The target is an EthD domain-containing protein from Mytilinidiaceae.

Target sequence: MPGEKQRYIKLQVYVQKKDGISDEEFHKHWANIHGDECKKIPEFNKYVKRYQQFHQTPEDRELAKTVLGDETLPYDGCAEFWIENLEDFKKFRSCPGFKTIAMADAAHFIGAAPVCMVGYEWLQHGPSTF

Starting minibinder sequence: MSPSEERLQELLARMGPDQPVMAEFFRMLGESVEDPDELDDDDLEVLRILYENFPDMDVTFEEFVEAYRLLNQ

Every structure and binding outcome here is a prediction from a modeled interface, not a measurement.

The first change, E31Y, replaces a glutamate in binder helix 2 that forms a salt bridge with target Arg93. Predicted recognition of the target is about equal to that of the starting design, which remains the baseline. Tyr31 hydrogen-bonds to Arg93 and lies against it, plausibly compensating for the lost charge pair.

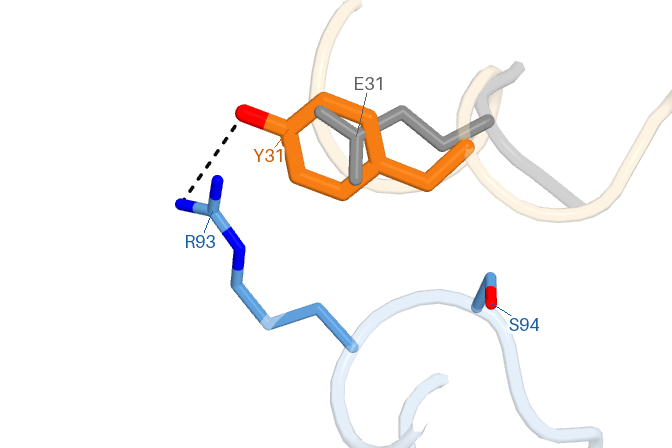
E31Y beside target Arg93 and Ser94, with the old side chain gray, the new one orange and target residues blue. In every panel, a dashed line is a polar contact in that particular model; the description keeps to bonds found in a majority of the models.

F25V+E31Q alters the same glutamate along with Phe25, which rests on target Met103 and Ala106 from helix 2. The pair is predicted to be strongly affinity-reducing. No reliable bound arrangement emerges. Losing aromatic bulk is a plausible cause, since position 31 has already tolerated an uncharged residue, but the two effects are not separated.

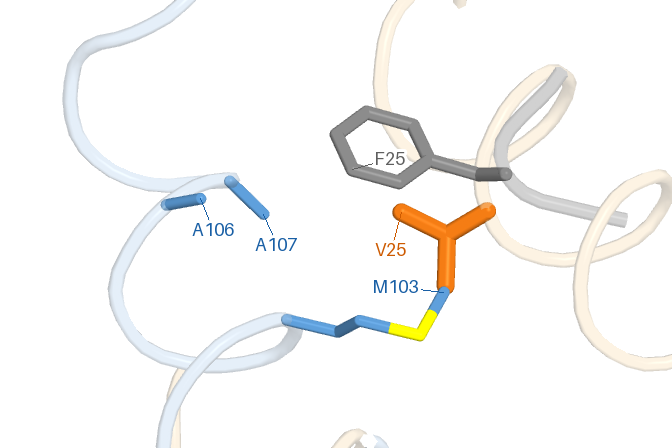
F25V with target Met103, Ala106 and Ala107.

In helix 2, P20A+V21L replaces a proline that grazes target Ala113 and a valine that contacts target Gly111 and Ala112. The substitutions enhance predicted affinity, and this variant becomes the baseline. Ala20 remains peripheral, while Leu21 spans the target loop from Ile110 to Ala113. The longer side chain probably covers this nonpolar stretch better, although either change could contribute.

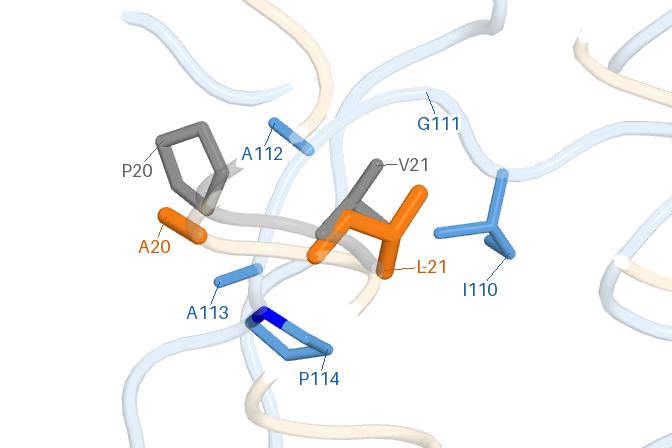
P20A+V21L along the target loop from Ile110 to Pro114.

E45R reverses the charge of a helix 3 residue that has no persistent contact with the target. Modeled recognition is essentially unchanged, and the baseline stays. Arg45 also finds no steady partner, which probably explains why its charge matters little.

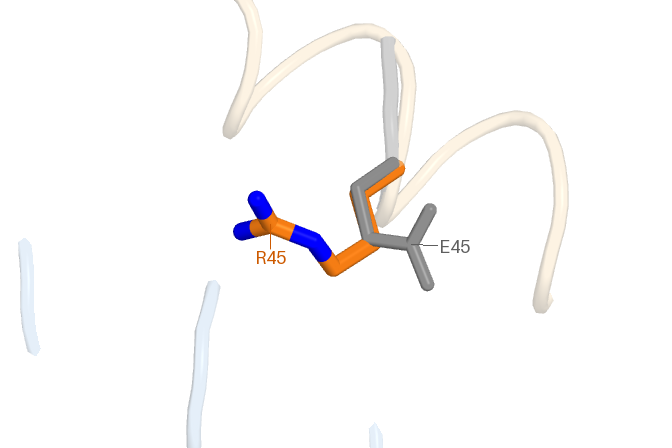
E45R, with no target residue near enough to be drawn.

V33I+N53I changes a loop valine that brushes target Lys99, together with Asn53 of helix 3, which touches target Ala107 and makes a hydrogen bond to His108 and a backbone hydrogen bond with Lys18. The prediction is a large loss of affinity. The binder cannot be placed with confidence. Isoleucine has no side-chain hydrogen-bonding group to replace the asparagine amide, a possible cause, though V33I cannot be excluded.

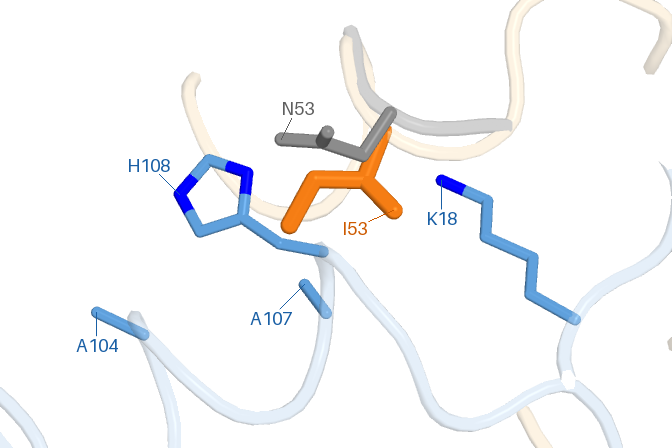
N53I laid onto the baseline pose, near target Lys18, Ala107 and His108.

F54Q replaces a binder loop phenylalanine that lies against target Lys18 and Ala107. The substitution greatly reduces predicted affinity. Gln54 only skims Lys18, suggesting that a flexible amide substitutes poorly for a ring against the alanine methyl group and the lysine's hydrocarbon stem.

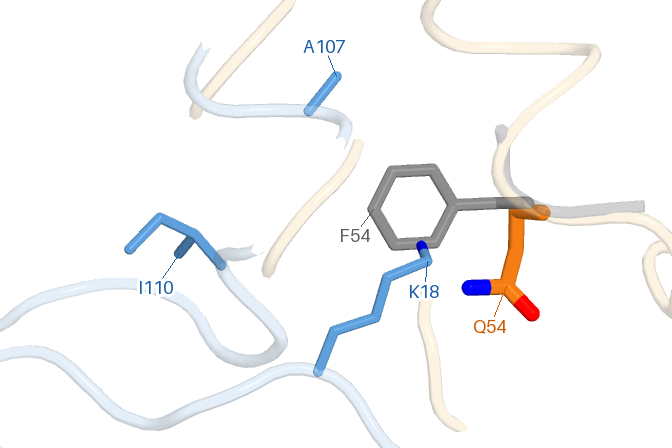
F54Q with target Lys18, Ala107 and Ile110.

L21E+D43Y changes the leucine covering target Ile110 to Ala113 and a helix 3 aspartate that pairs with target Lys99. Predicted recognition is far poorer than in the baseline, and no dependable complex is found. A charge against the nonpolar loop and the loss of a salt bridge could each be responsible.

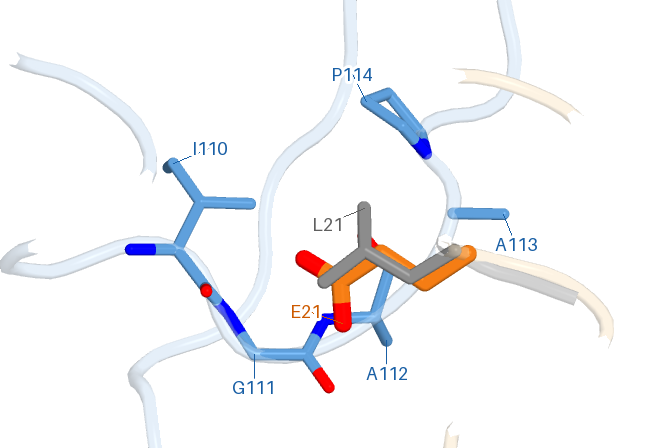
L21E laid onto the baseline pose, beside target Ile110 to Pro114.

A20G+E24D shortens two helix 2 residues. Both lightly touch target Ala113, and Glu24 also brushes target Pro114. The computed effect is strongly affinity-reducing. The contacts stay the same and do not explain the result, though glycine and aspartate both favor helices less than the residues they replace.

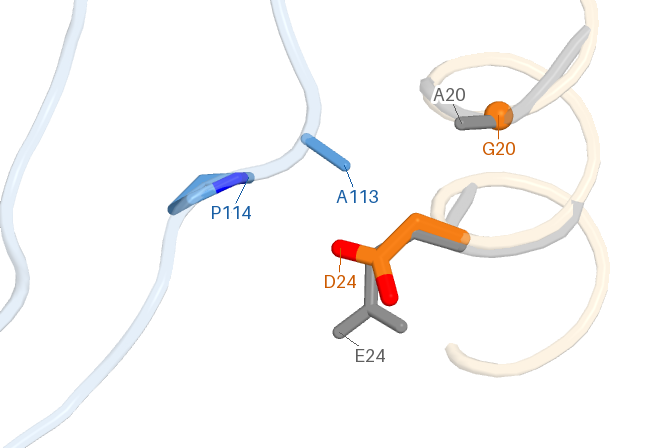
A20G+E24D with target Ala113 and Pro114.

E24W+E45R combines the earlier charge reversal with a tryptophan in place of Glu24, at the fringe of target Ala113 and Pro114. The substitutions enhance predicted affinity, and both enter the baseline. Trp24 packs against those two residues, whereas Arg45 only grazes target Thr100. Because E45R alone is neutral, the gain probably comes from the broad indole ring covering nonpolar surface.

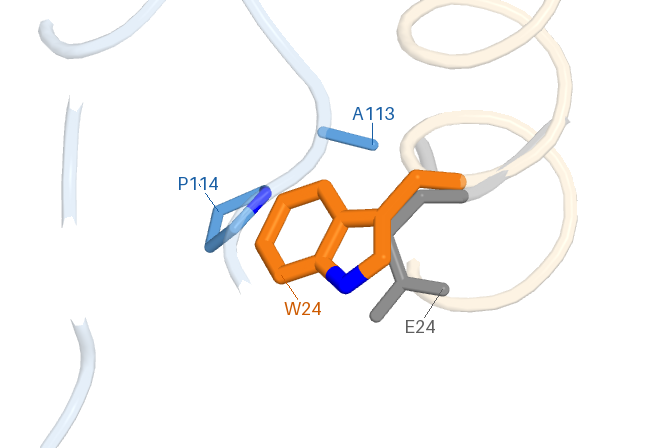
E24W with target Ala113 and Pro114.

F54L puts an aliphatic side chain in place of the ring contacting target Lys18 and Ala107. Modeled recognition is much poorer than in the baseline. Leu54 loses Ala107 and scarcely reaches Lys18, so hydrophobicity alone seems insufficient without the ring's length or flat shape.

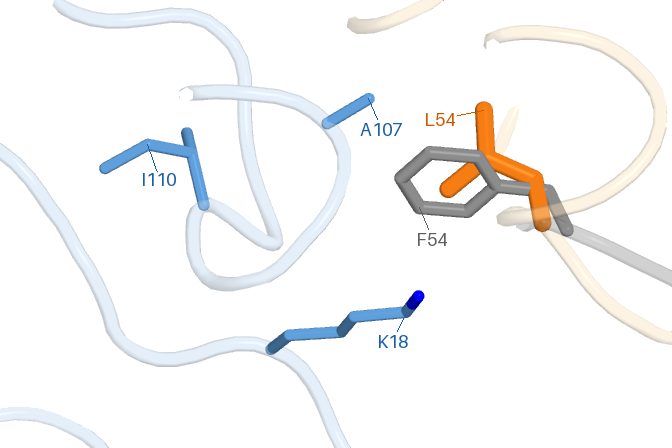
F54L with target Lys18, Ala107 and Ile110.

F25V+E31W replaces the phenylalanine on target Met103 and the glutamate paired with target Arg93. The variant is predicted to be sharply affinity-reducing. Val25 still touches Met103 and Trp31 lies against target Lys90 and Arg93, but binder Leu21 loses target Ile110 and binder Phe54 loses target Ala107. One or both changes may disturb how the binder sits.

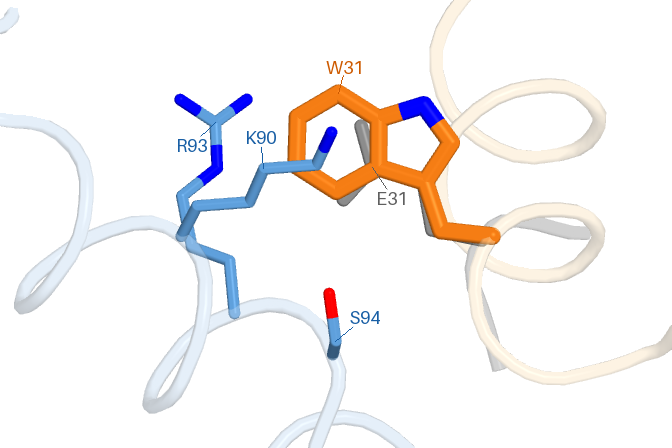
E31W with target Lys90, Arg93 and Ser94.

F25L+V46F removes the ring on target Met103 and adds one in helix 3, where Val46 lightly touches target Lys99, Thr100 and Met103. The substitutions greatly reduce expected affinity. Phe46 packs against Lys99 and Met103, but Leu25 hardly reaches the methionine, and binder Leu21, Leu29 and Asp42 lose contacts. A ring supplied from the other helix apparently cannot stand in for Phe25.

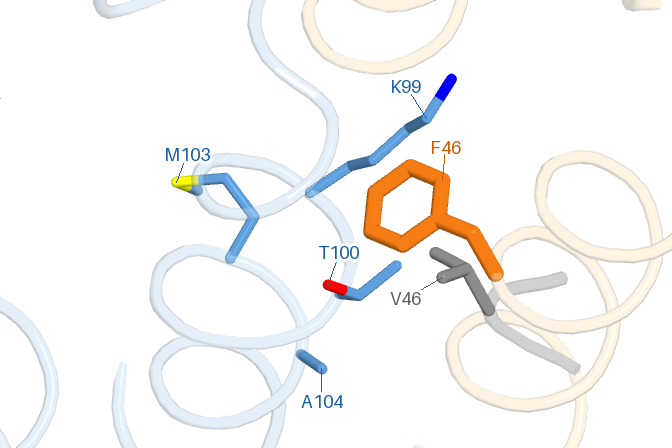
V46F with target Lys99, Thr100, Met103 and Ala104.

F25T+N53H changes that same phenylalanine and the asparagine hydrogen-bonded to target Lys18 and His108. Predicted recognition falls far below the baseline. Thr25 keeps contact with target Met103, while His53 rests on target Ala104 and His108 without the former hydrogen bonds. Both the smaller side chain at 25 and the lost bonds may contribute.

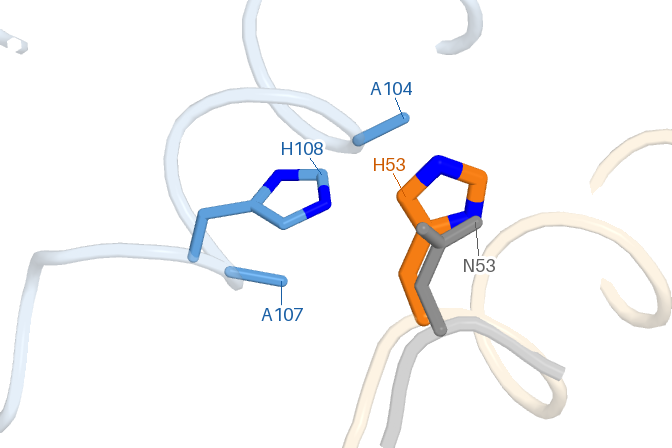
N53H near target Ala104, Ala107 and His108, with the old binder laid onto the new pose.

M28E+F54Y replaces a helix 2 methionine lying on target Arg93 and adds a hydroxyl to the ring on target Lys18 and Ala107. The pair is computed to be affinity-neutral and is not kept. Tyr54 preserves the ring's packing and hydrogen-bonds to the target backbone at Ala107 and Ile110. Glu28 gains a salt bridge to Arg93 as binder Glu31 loses its own, so gains and losses may cancel.

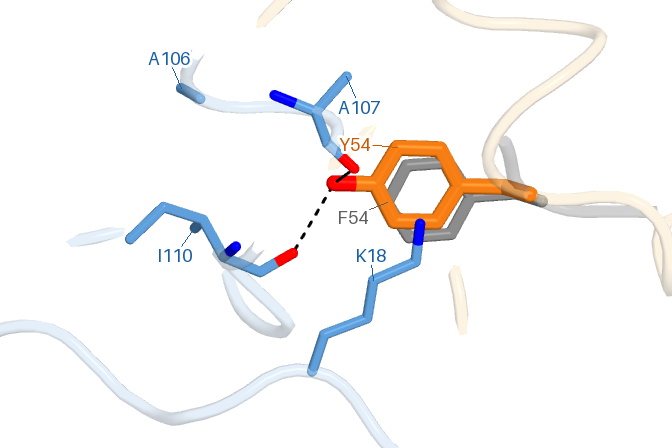
F54Y with target Lys18, Ala106, Ala107 and Ile110.

L29P+F54I changes a helix 2 leucine contacting target Lys99 and Met103, along with the ring on target Lys18 and Ala107. The substitutions severely reduce predicted affinity, leaving the binding geometry uncertain. Proline may distort the helix, and isoleucine lacks the ring that position 54 appears to need.

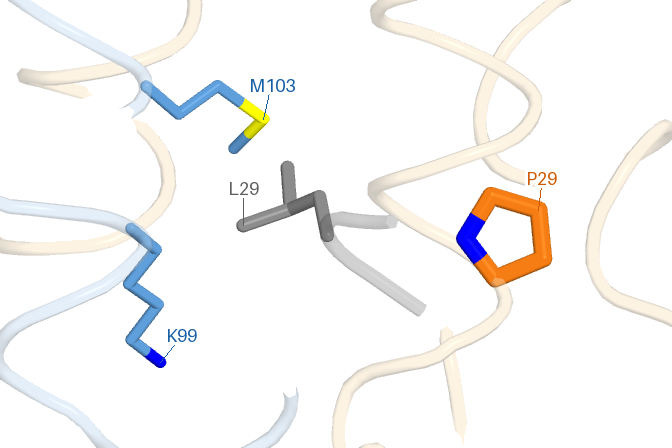
L29P laid onto the baseline pose, beside target Lys99 and Met103.

F54Q now returns in the baseline containing Trp24 and Arg45, where Phe54 still contacts target Lys18 and Ala107. Predicted recognition is poorer, though the drop is smaller than before. Gln54 again only skims Lys18. Packing elsewhere may cushion the loss, as binder Phe25 picks up Ala107.

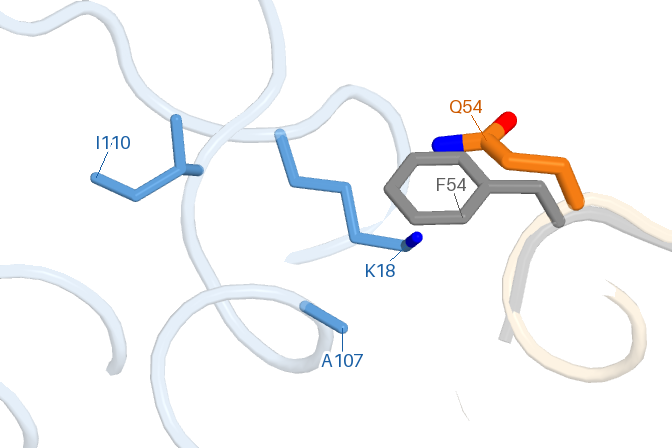
F54Q beside target Lys18, Ala107 and Ile110.

L50W enlarges a helix 3 leucine that just reaches target Ala107. The change is predicted to be affinity-enhancing and joins the baseline. Trp50 packs against target Met103, Ala106 and Ala107 and hydrogen-bonds to the Met103 backbone. Binder Trp24 and Met28 also gain contact with Met103, while binder Leu29 loses it. The indole probably fills underused nonpolar space while satisfying its NH group.

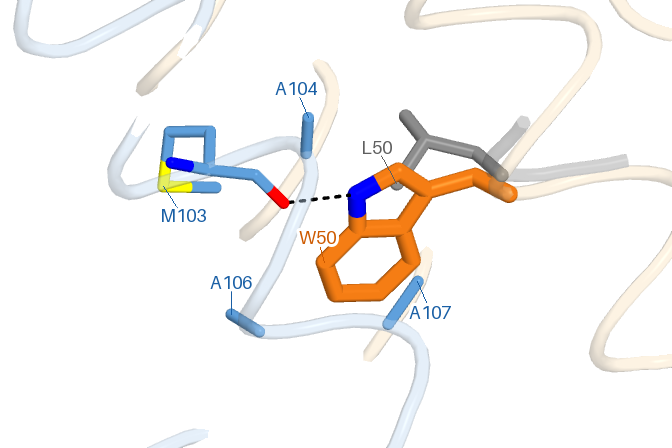
L50W with target Met103, Ala104, Ala106 and Ala107.

A20P+S32A restores proline where Ala20 grazes target Ala113, and removes the hydroxyl from a loop serine touching target Ser94. The substitutions are about neutral for predicted affinity, so the baseline stays. Pro20 remains peripheral, and Ala32 touches both Ser94 and target Lys99. This suggests, without proving it, that the earlier gain from P20A+V21L comes mainly from the leucine.

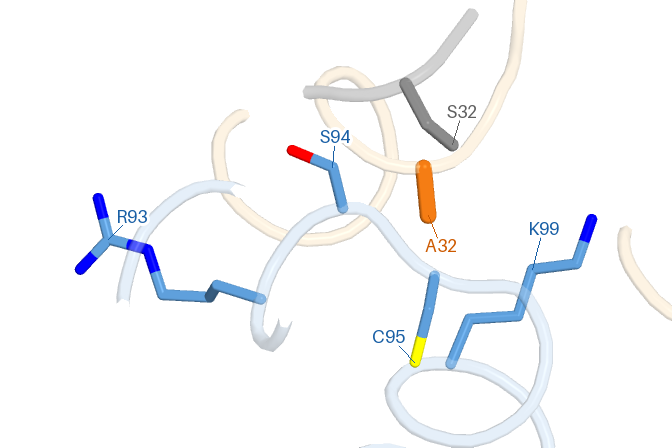
S32A with target Arg93, Ser94, Cys95 and Lys99.

The best design overall carries P20A+V21L+E24W+E45R+L50W. Its interface is modeled with confidence, and its predicted binding is far better than that of the starting design.

Final sequence: MSPSEERLQELLARMGPDQALMAWFFRMLGESVEDPDELDDDDLRVLRIWYENFPDMDVTFEEFVEAYRLLNQ

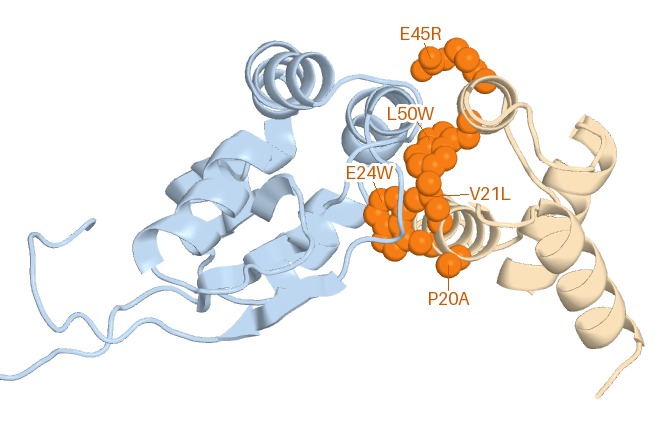
The final complex, with the target pale blue, the binder pale orange and the side chains that differ from the start as orange spheres.

Against this target, the predictions favor large nonpolar side chains over two surfaces. Binder Leu21 and Trp24 cover the target loop from Ile110 to Pro114, while binder Phe25 and Trp50 cover the target helix around Met103, with Trp50 extending to Ala106 and Ala107. Binder position 54 favors an aromatic ring against target Lys18 and Ala107, and the neighboring Asn53 supplies hydrogen bonds to Lys18. Binder Glu31 and Asp43 pair with target Arg93 and Lys99, although position 31 also accepts tyrosine.

The predictions most clearly disfavor glutamine or leucine at binder position 54. On evidence from paired changes only, they also argue against shrinking Phe25, replacing Asn53, placing a negative charge at 21, or introducing helix-weakening residues such as Gly20, Asp24 and Pro29.